# Binding a strand edge and its flanking helices on a Citrobacter glycosyltransferase

A binder at this site has to satisfy several kinds of chemistry at once. The edge of a strand offers backbone hydrogen bonds, the hydrophobic side chains around it need covering, and a neighbouring helix carries both positive and negative charge. The target is a glycosyltransferase family 2 protein from Citrobacter, possibly a single domain of it, and the binder is a 71-residue miniprotein. All structures and binding effects described here are computed, not measured.

Target sequence: MDTPFLLSVIIPCYNCQDYIYECLQSVSSQIDDSVEIIVINDGSTDNSLKEIELFISENKNKSIKLITQTNQGVSAARNTGIDVCSGKYLAFLDGDDLWDSTFWEKINPTLVMLPTY

Starting binder: RKKSFPFNFFIFPLDPEQAEEKKEMIKEVLEFLEEKIEEEELSPEEILELAKEFIKENNMSDLPIFFFAEQ

The predicted pose of the binder on its target:
């Protein structure tokens, strides 16, 4: 029947205090309960972690996982996200970037057309 | 050019029955592409072609990649 999630969005974050809240908002505002967000805080030394935690506290109705690790670079951060994701599909979004406002609208039909099992 | 990395446009299928195998393939593809992007400036289309070539060369034909350009 249903899998837990259709899409996992992996968001690596390193020193993105000025961007990460808006990044998360650009995803959260478009998605439904079929999407999980996985944020990897790659050892940020600025207020990135605080911004992520604030977003999560204000968006408890969304499935958001936060993993903090020592700084190892964006490839390692993405790999951490890959290891913990459970969606049928996997997407990446850097923490200082935004989904275009029609991004989910464009990809959702493609993902739904594929058989669940 | 604030995001010189095109992974924001790629969607990878994880198929629940083969999720762990697909995860490892994705890691290999991303690692390869990260190396190439560090060596030279590549267009999103060039990066997609490199990914397809890497997949073919490493017998990962079961890993389709969906690419969605922002423009």
């Amino acid at each position: 029947m249903d899998t837990p999630f259709l899409l996992s969005v992996i968001i690596p974050c390193y020193n993105c205090q000025d961007y990460i809240y808006e990044c998360l908002q650009s995803v959260s505002s478009q998605i439904d309960d079929s999407v999980e967000i996985i944020v990897i805080n790659d050892g940020s030394t600025d207020n990135s972690l605080k911004e992520i935690e604030l977003f999560i506290s204000e968006n408890k109705n969304k499935s958001i996982k936060l993993i903090t690790q020592t700084n190892q670079g964006v490839s390692a951060a993405r790999n951490t996200g890959i290891d913990v994701c459970s969606g049928k599909y996997l997407a990446f979004l850097d923490g200082d970037d935004l989904w275009d406002s029609t991004f989910w609208e464009k990809i959702n039909p493609t993902l739904v057309m594929l058989p669940t099992y | 050019r604030k995001k010189s990395f095109p992974f924001n446009f790629f969607i990878f299928p994880l198929d629940p029955e083969q999720a762990e195998e697909k995860k490892e393939m994705i890691k290999e593809v991303l690692e390869f592409l990260e190396e190439k992007i560090e060596e030279e400036e590549l267009s999103p289309e060039e990066i997609l072609e490199l990914a397809k070539e890497f997949i073919k060369e490493n017998n990962m034909s079961d890993l389709p990649i969906f690419f969605f350009a922002e423009q």

In the starting model, the binder's N-terminal loop runs along target residues K88 to L93. Its first helix lies against target R78 to D83, and its C-terminal loop reaches target I107 and L114. Every change is made in the binder, and each mutant is compared with the incumbent, the best design so far.

## The first helix and the terminal loops

What happens when K23M, I26M and K27T in the first helix join F66Y in the C-terminal loop? The mutant is predicted to bind far worse, and has no reliable placement. In the incumbent, K23 hydrogen-bonds to the backbone of target I82, D83 and C85, while K27 forms a salt bridge with D83. I26 covers target L90 and F92, and F66 touches L114. Losing both lysine charges is a plausible cause, though the changes cannot be separated.

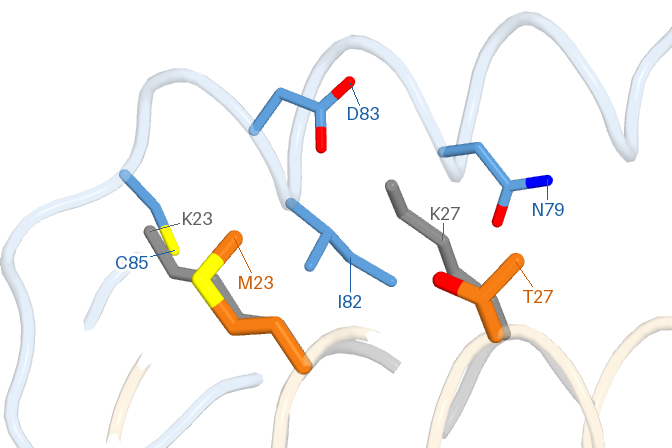
K23M and K27T near target N79, I82, D83 and C85, with old side chains gray, new ones orange and target residues blue. Dashes in these pictures mark polar contacts in a single prediction; the description keeps to bonds found in a majority of the models.

How do K3M, F5L, K27V and F66L fare together? Predicted binding is worse, and the model cannot settle on a position for the binder. The original side chains rest against target D97, R78, N79 with I82, and L114, respectively. Valine also cannot replace K27's salt bridge to target D83, although that is only one possible cause.

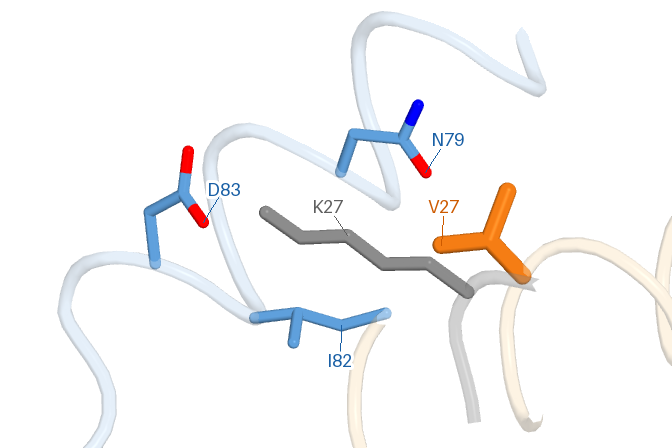
K27V beside target N79, I82 and D83.

What does F5Y alone do in the N-terminal loop? It leaves predicted binding about the same. F5 lies against target R78, whereas the tyrosine makes no consistent contact, which suggests that this packing contributes little.

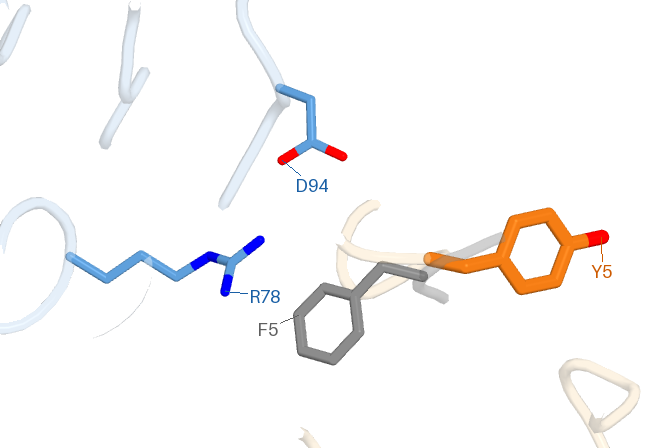
F5Y with target R78 and D94.

What about P64R, in the C-terminal loop? This mutant is predicted to bind better and becomes the incumbent. Neither proline nor arginine holds a steady contact with the target. Nearby, binder F66 gains packing against target Y89, while I26 loses target L90. Removing the proline may let the loop settle differently, but the contacts give no direct explanation.

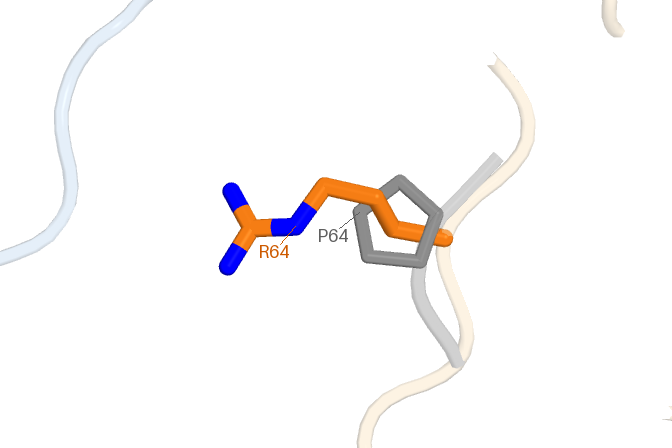
P64R, with no target residue close enough to be drawn.

## Along the target's strand

What follows from N8L and E70D in the terminal loops, with I26P and L30I in the first helix? The prediction is for much worse binding, with no dependable model of the complex. N8 touches target L93 and hydrogen-bonds to D97, I26 and L30 cover target F92, and E70 sits near target D100. Leucine cannot make the asparagine's side-chain hydrogen bond, and proline tends to break a helix, so several causes are possible.

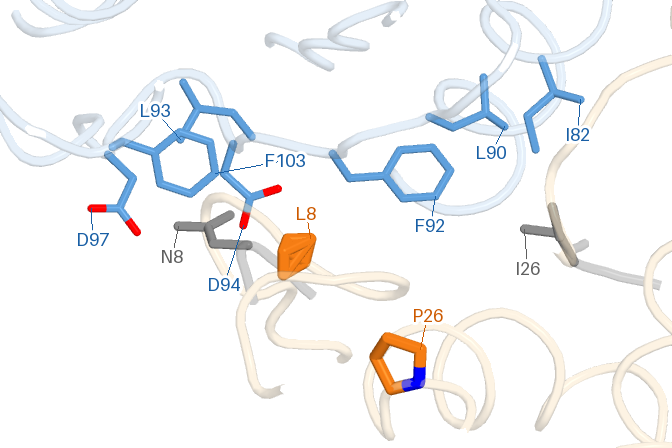
N8L and I26P among target I82, L90, F92, L93 and D97.

How does the binder respond to P13Y, L14H, P16T and K23W? It is predicted to bind far worse, and its position becomes uncertain. P13 normally rests on target Y89, and P16 only grazes target T3. L14 pairs with the backbone of target K88 and packs against L90. Histidine puts a polar ring in that hydrophobic spot, while bulky tryptophan removes the lysine that bonds to the target backbone at I82 to C85. Either could matter.

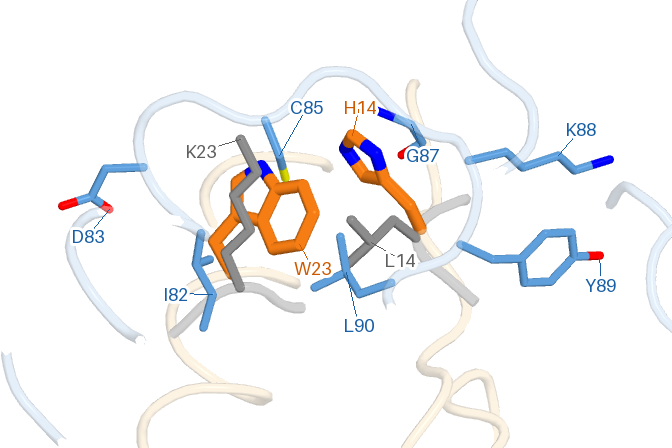
K23W and L14H near target I82, D83, C85, K88 and L90.

What is the effect of L14P, D15E, K27A and F66Y? Predicted binding is much worse, and no trustworthy arrangement emerges. Proline lacks a backbone NH and restricts the chain, so it may disrupt L14's pairing with target K88. Alanine removes K27's salt bridge to target D83. D15 has no regular partner, and F66 lies on target Y89 and L114. No single change can be blamed.

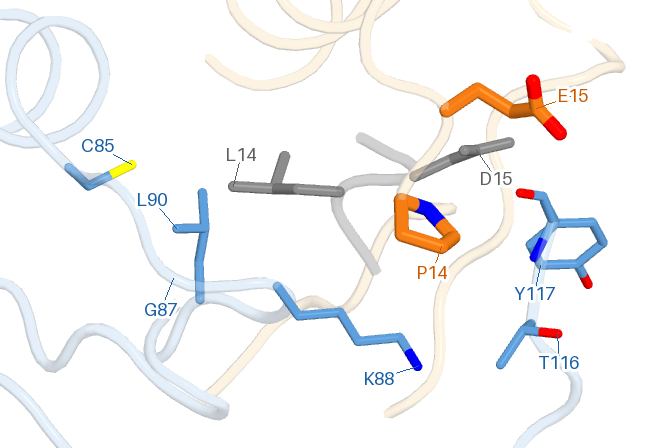
L14P and D15E near target G87, K88, L90, T116 and Y117.

## The acidic loop from D94 to D100

What does E70Q do near the binder's C-terminus? Predicted binding hardly moves. The glutamate sits close to the like charge of target D100. Neutral glutamine hydrogen-bonds to the backbone of target L98 and D100 and packs against W99, D100 and F103. The chemistry looks more suitable, yet the added contacts do not translate into a gain, and E70 stays.

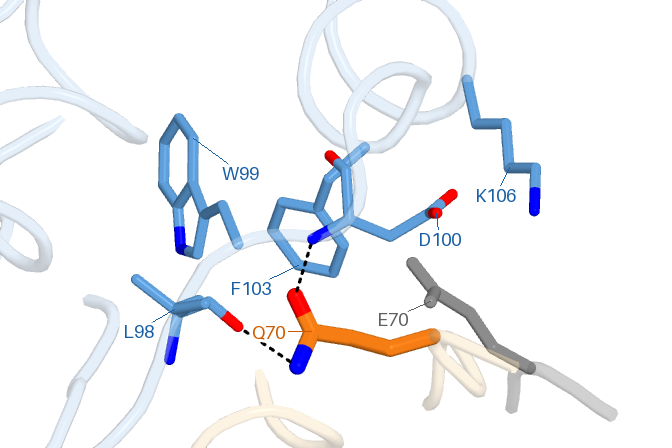
E70Q with target L98, W99, D100, F103 and K106.

And F5E, at the other end of the chain? The mutant is predicted to bind about as well as the incumbent. F5 now packs against target R78 and D94, and glutamate gives up that packing while placing a negative charge near D94. Tolerance of such a different side chain suggests a peripheral position.

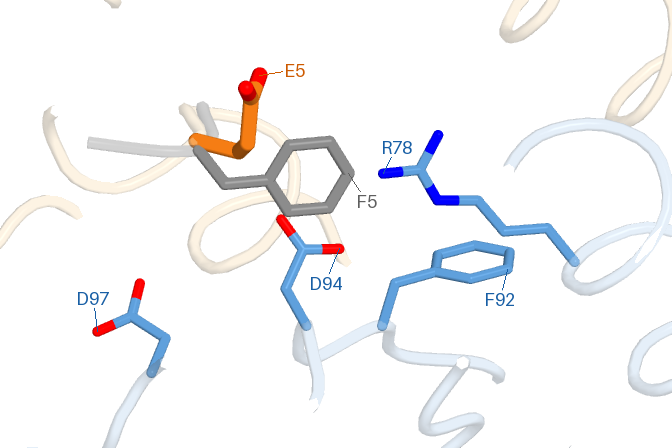
F5E near target R78, F92, D94 and D97.

How does F5Y behave now that R64 is present? Again, predicted binding is essentially unchanged. Tyrosine only brushes target R78 and D94, where phenylalanine packs, and binder S4 picks up a hydrogen bond to target D97. The incumbent keeps F5.

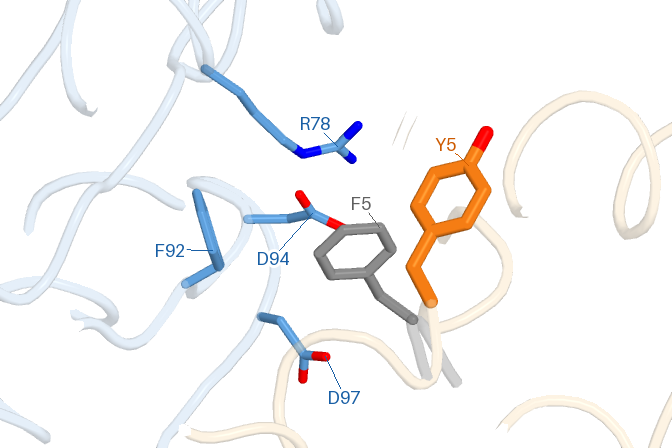
F5Y near target R78, F92, D94 and D97.

## Around the target's C85 loop and Y89

What comes of K2S and F7L in the N-terminal loop, A19R in the first helix and I55K in the second? Together they are predicted to bind better, and all four are carried forward. Where A19 has no steady contact, arginine hydrogen-bonds to the backbone of target C85 and G87 and packs against S86. Its long side chain, tipped with hydrogen-bond donors, suits exposed loop carbonyls.

S2 grazes target D96, L7 keeps only light contact with target R78 and F92, and position 55 remains without a partner. Binder R1 gains target Y19 and E34 gains target V74, while K23 lets go of C85. R19 is an attractive explanation, but it is not tested alone.

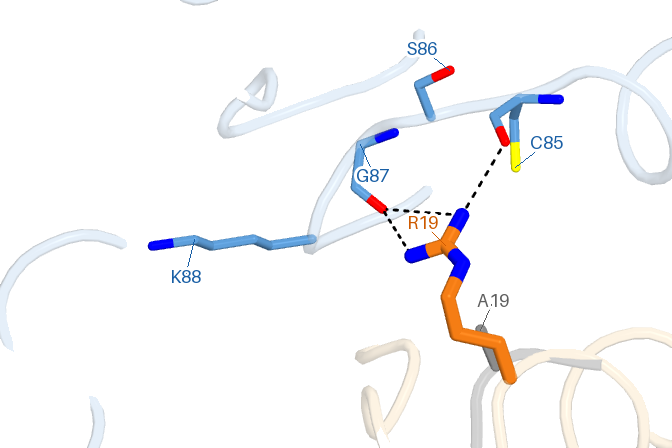
A19R beside target C85, S86, G87 and K88.

Where do R1E, F12M, K23L and F66I lead? They give far worse predicted binding. E1 loses the arginine's contacts with target Y19 and D96 and its salt bridge to target E22. M12 still pairs with the backbone of target L90 but no longer covers F92. L23 touches target I82 without the lysine's hydrogen bonds, and I66 keeps target L114 but loses Y89. New hydrogen bonds from binder F5 to target D94 and from E34 to target S75 apparently cannot offset these losses.

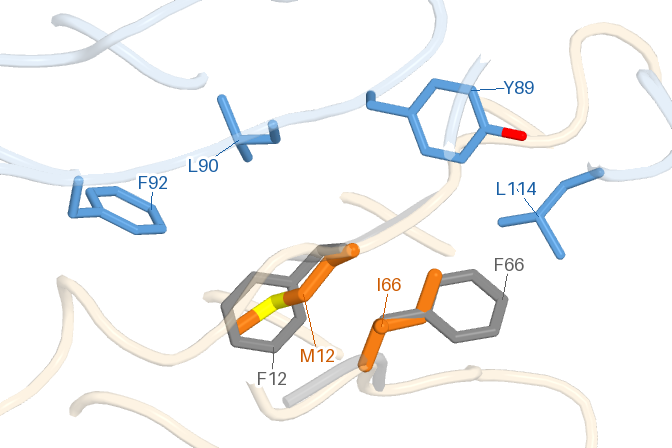
F12M and F66I with target Y89, L90, F92 and L114.

What does F66Y do on its own? It makes little difference to predicted binding, and F66 is retained. Both rings pack against target Y89 and L114, so there seems to be room for the hydroxyl. This points toward the accompanying changes as the trouble in the earlier mutants containing F66Y.

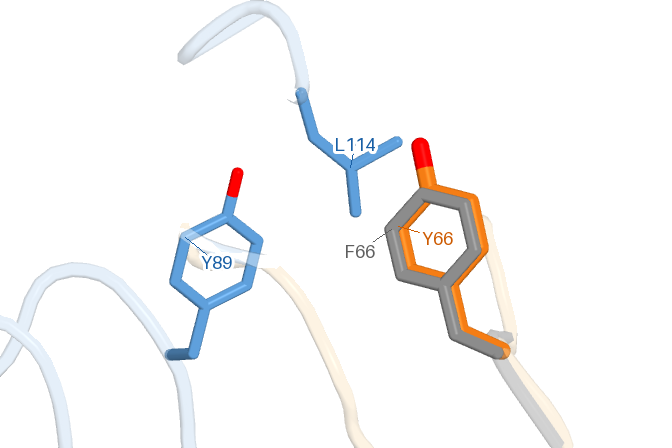
F66Y beside target Y89 and L114.

How does K23R in the first helix compare? The arginine mutant is predicted to bind worse. Lysine hydrogen-bonds to the backbone of target I82 and D83, at the end of a helix. Arginine keeps I82 but trades D83 for C85, which binder R19 already engages. Binder F66 also loses target Y89, and E34 shifts from target V74 to S75. Charge alone seems insufficient here, and lysine's compact tip may fit the helix end more closely.

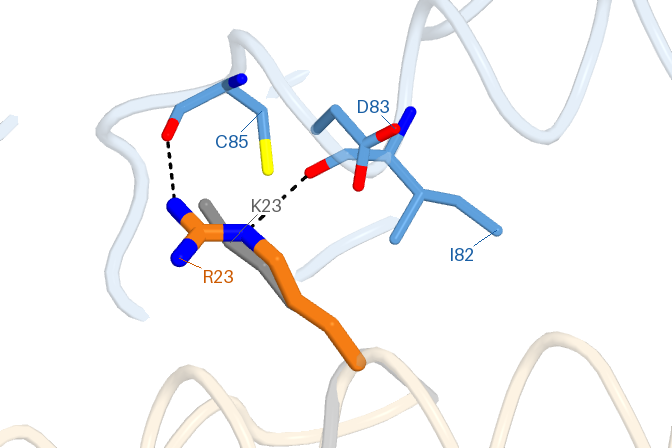
K23R with target I82, D83 and C85.

What results from L14I in the N-terminal loop with K27Y, L30F and E34K in the first helix? Binding is predicted to be far worse, and the binder cannot be placed with confidence. Position 27 loses the charge that pairs with target D83, and position 34 reverses the charge that pairs with target R78. The other changes reshape side chains that lie on target L90 and F92. Electrostatics and packing could both contribute.

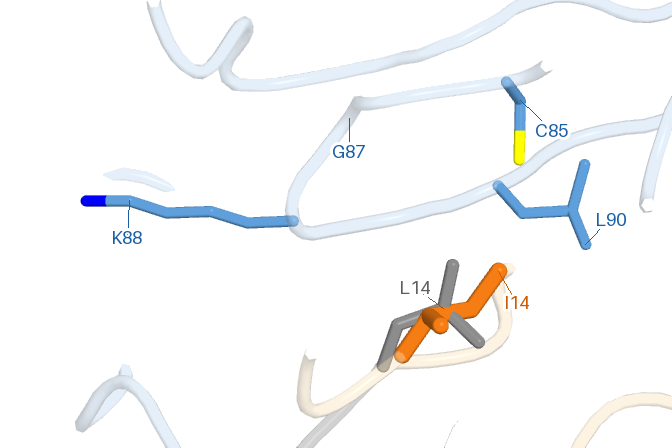
L14I near target C85, G87, K88 and L90.

## The flanking helices and the strand edge

What does A69P do in the C-terminal loop? It is predicted to bind better, and this mutant takes over as incumbent. A69 has no steady contact, whereas the backbone of P69 hydrogen-bonds to target K106. Alanine has the same carbonyl, so proline probably helps by holding the loop in a suitable shape. The gain comes even though binder N8 loses its hydrogen bond to target D97.

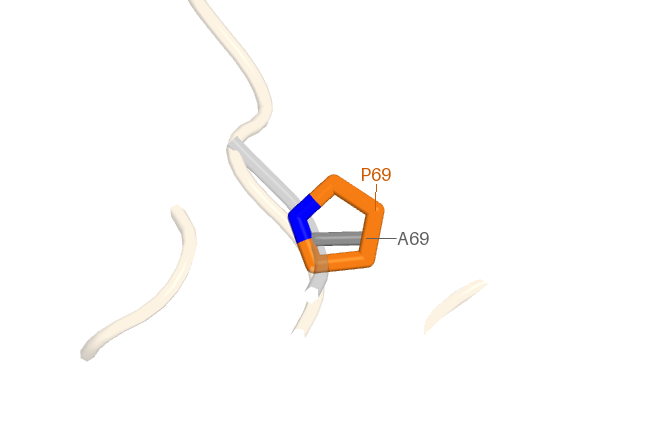
A69P, with no target residue near enough to be shown.

How does E70Q fare next to that proline? Predicted binding stays about level, so the change is not kept. E70 now only skims target K106, and glutamine rests against target D100 instead. Binder S4 loses its hydrogen bond to target D97, and P16 loses target Y117. In both backgrounds, the charge at position 70 seems to matter little.

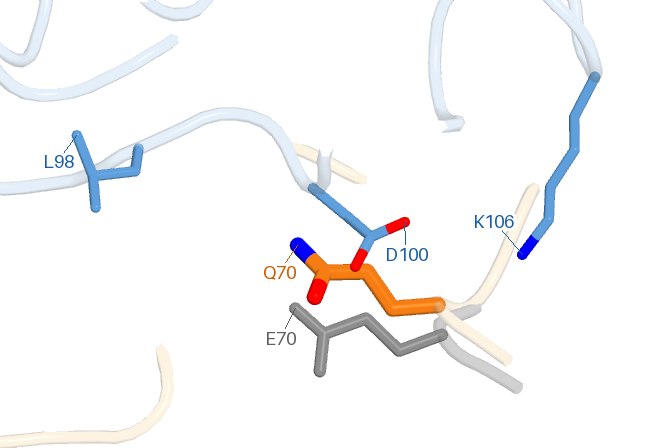
E70Q near target L98, D100 and K106.

What about P13S, K27L, E34Y and R64H together? The combination is predicted to bind much worse. L27 keeps target N79 but loses I82 and the salt bridge to D83. Y34 packs against target R78 and hydrogen-bonds to it, but without glutamate's charge pairing or its contact with V74. S13 still touches target Y89, and H64 meets target Y117, where arginine only grazes L114. Losing both of the helix's salt bridges is a likely contributor, though neither loss is isolated.

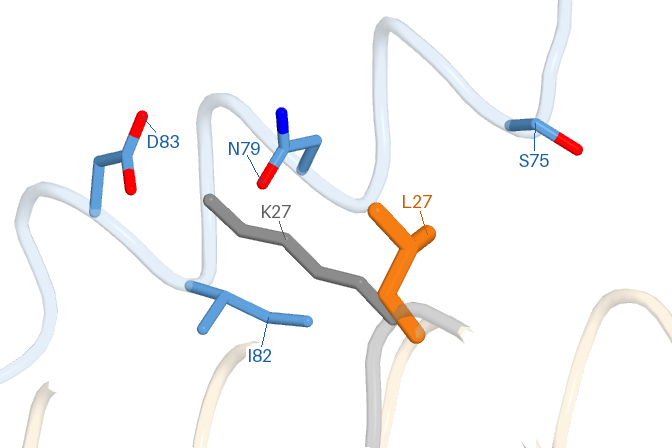
K27L with target S75, N79, I82 and D83.

What happens with F12Y, in the N-terminal loop? This single added hydroxyl makes predicted binding far worse. F12 pairs with the backbone of target L90 and packs against F92. Tyrosine does neither, lying instead against target T116 and Y117 and hydrogen-bonding to the T116 backbone. Binder F9 takes over target F92, and I11 leaves target Y89. The hydroxyl may be poorly accommodated in the original hydrophobic site, causing the whole segment to shift.

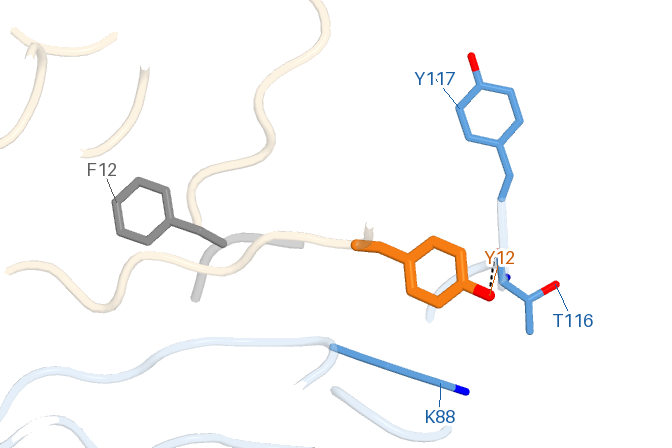
F12Y near target K88, T116 and Y117, with the old binder laid onto the new pose.

## What this target wants from a binder

The best design carries K2S, F7L, A19R, I55K, P64R and A69P. It is predicted to bind far better than the starting binder, and its interface is modelled with confidence.

Final binder: RSKSFPLNFFIFPLDPEQREEKKEMIKEVLEFLEEKIEEEELSPEEILELAKEFKKENNMSDLRIFFFPEQ

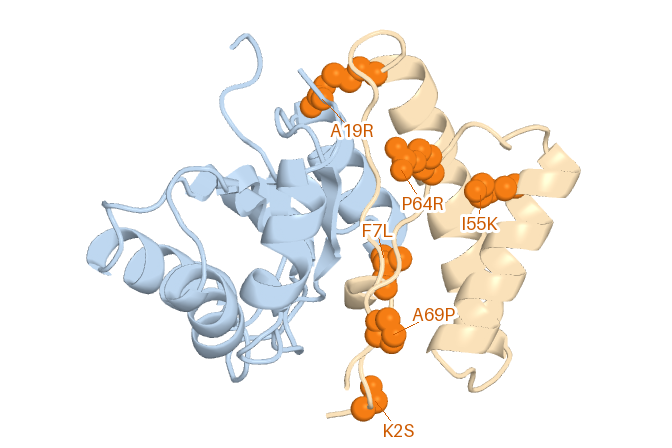
The whole final complex, with the target pale blue, the binder pale orange and side chains that differ from the start as orange spheres.

The predictions favor a hydrophobic segment paired with the target's strand. Binder F12 and L14 make backbone hydrogen bonds to target L90 and K88, while I11, P13, I26 and L30 help cover target Y89 and F92. Position 12 wants phenylalanine, and even tyrosine should be avoided.

Along the first helix, they favor lysine over arginine at 23, bonded to the backbone of target I82 and D83. They also support R19 at the target's C85 loop, K27 opposite D83 and E34 opposite R78, though these positions are changed only in combinations.

In the C-terminal loop, the models favor arginine over proline at 64 and proline at 69, with F66 and F68 covering target Y89, L114 and I107. Tyrosine is tolerated at 66, and the single changes at 5 and 70 have little predicted effect. Avoid removing the helix's charged partners, and be wary of proline at 14 or 26, where it could disturb the strand pairing or the helix.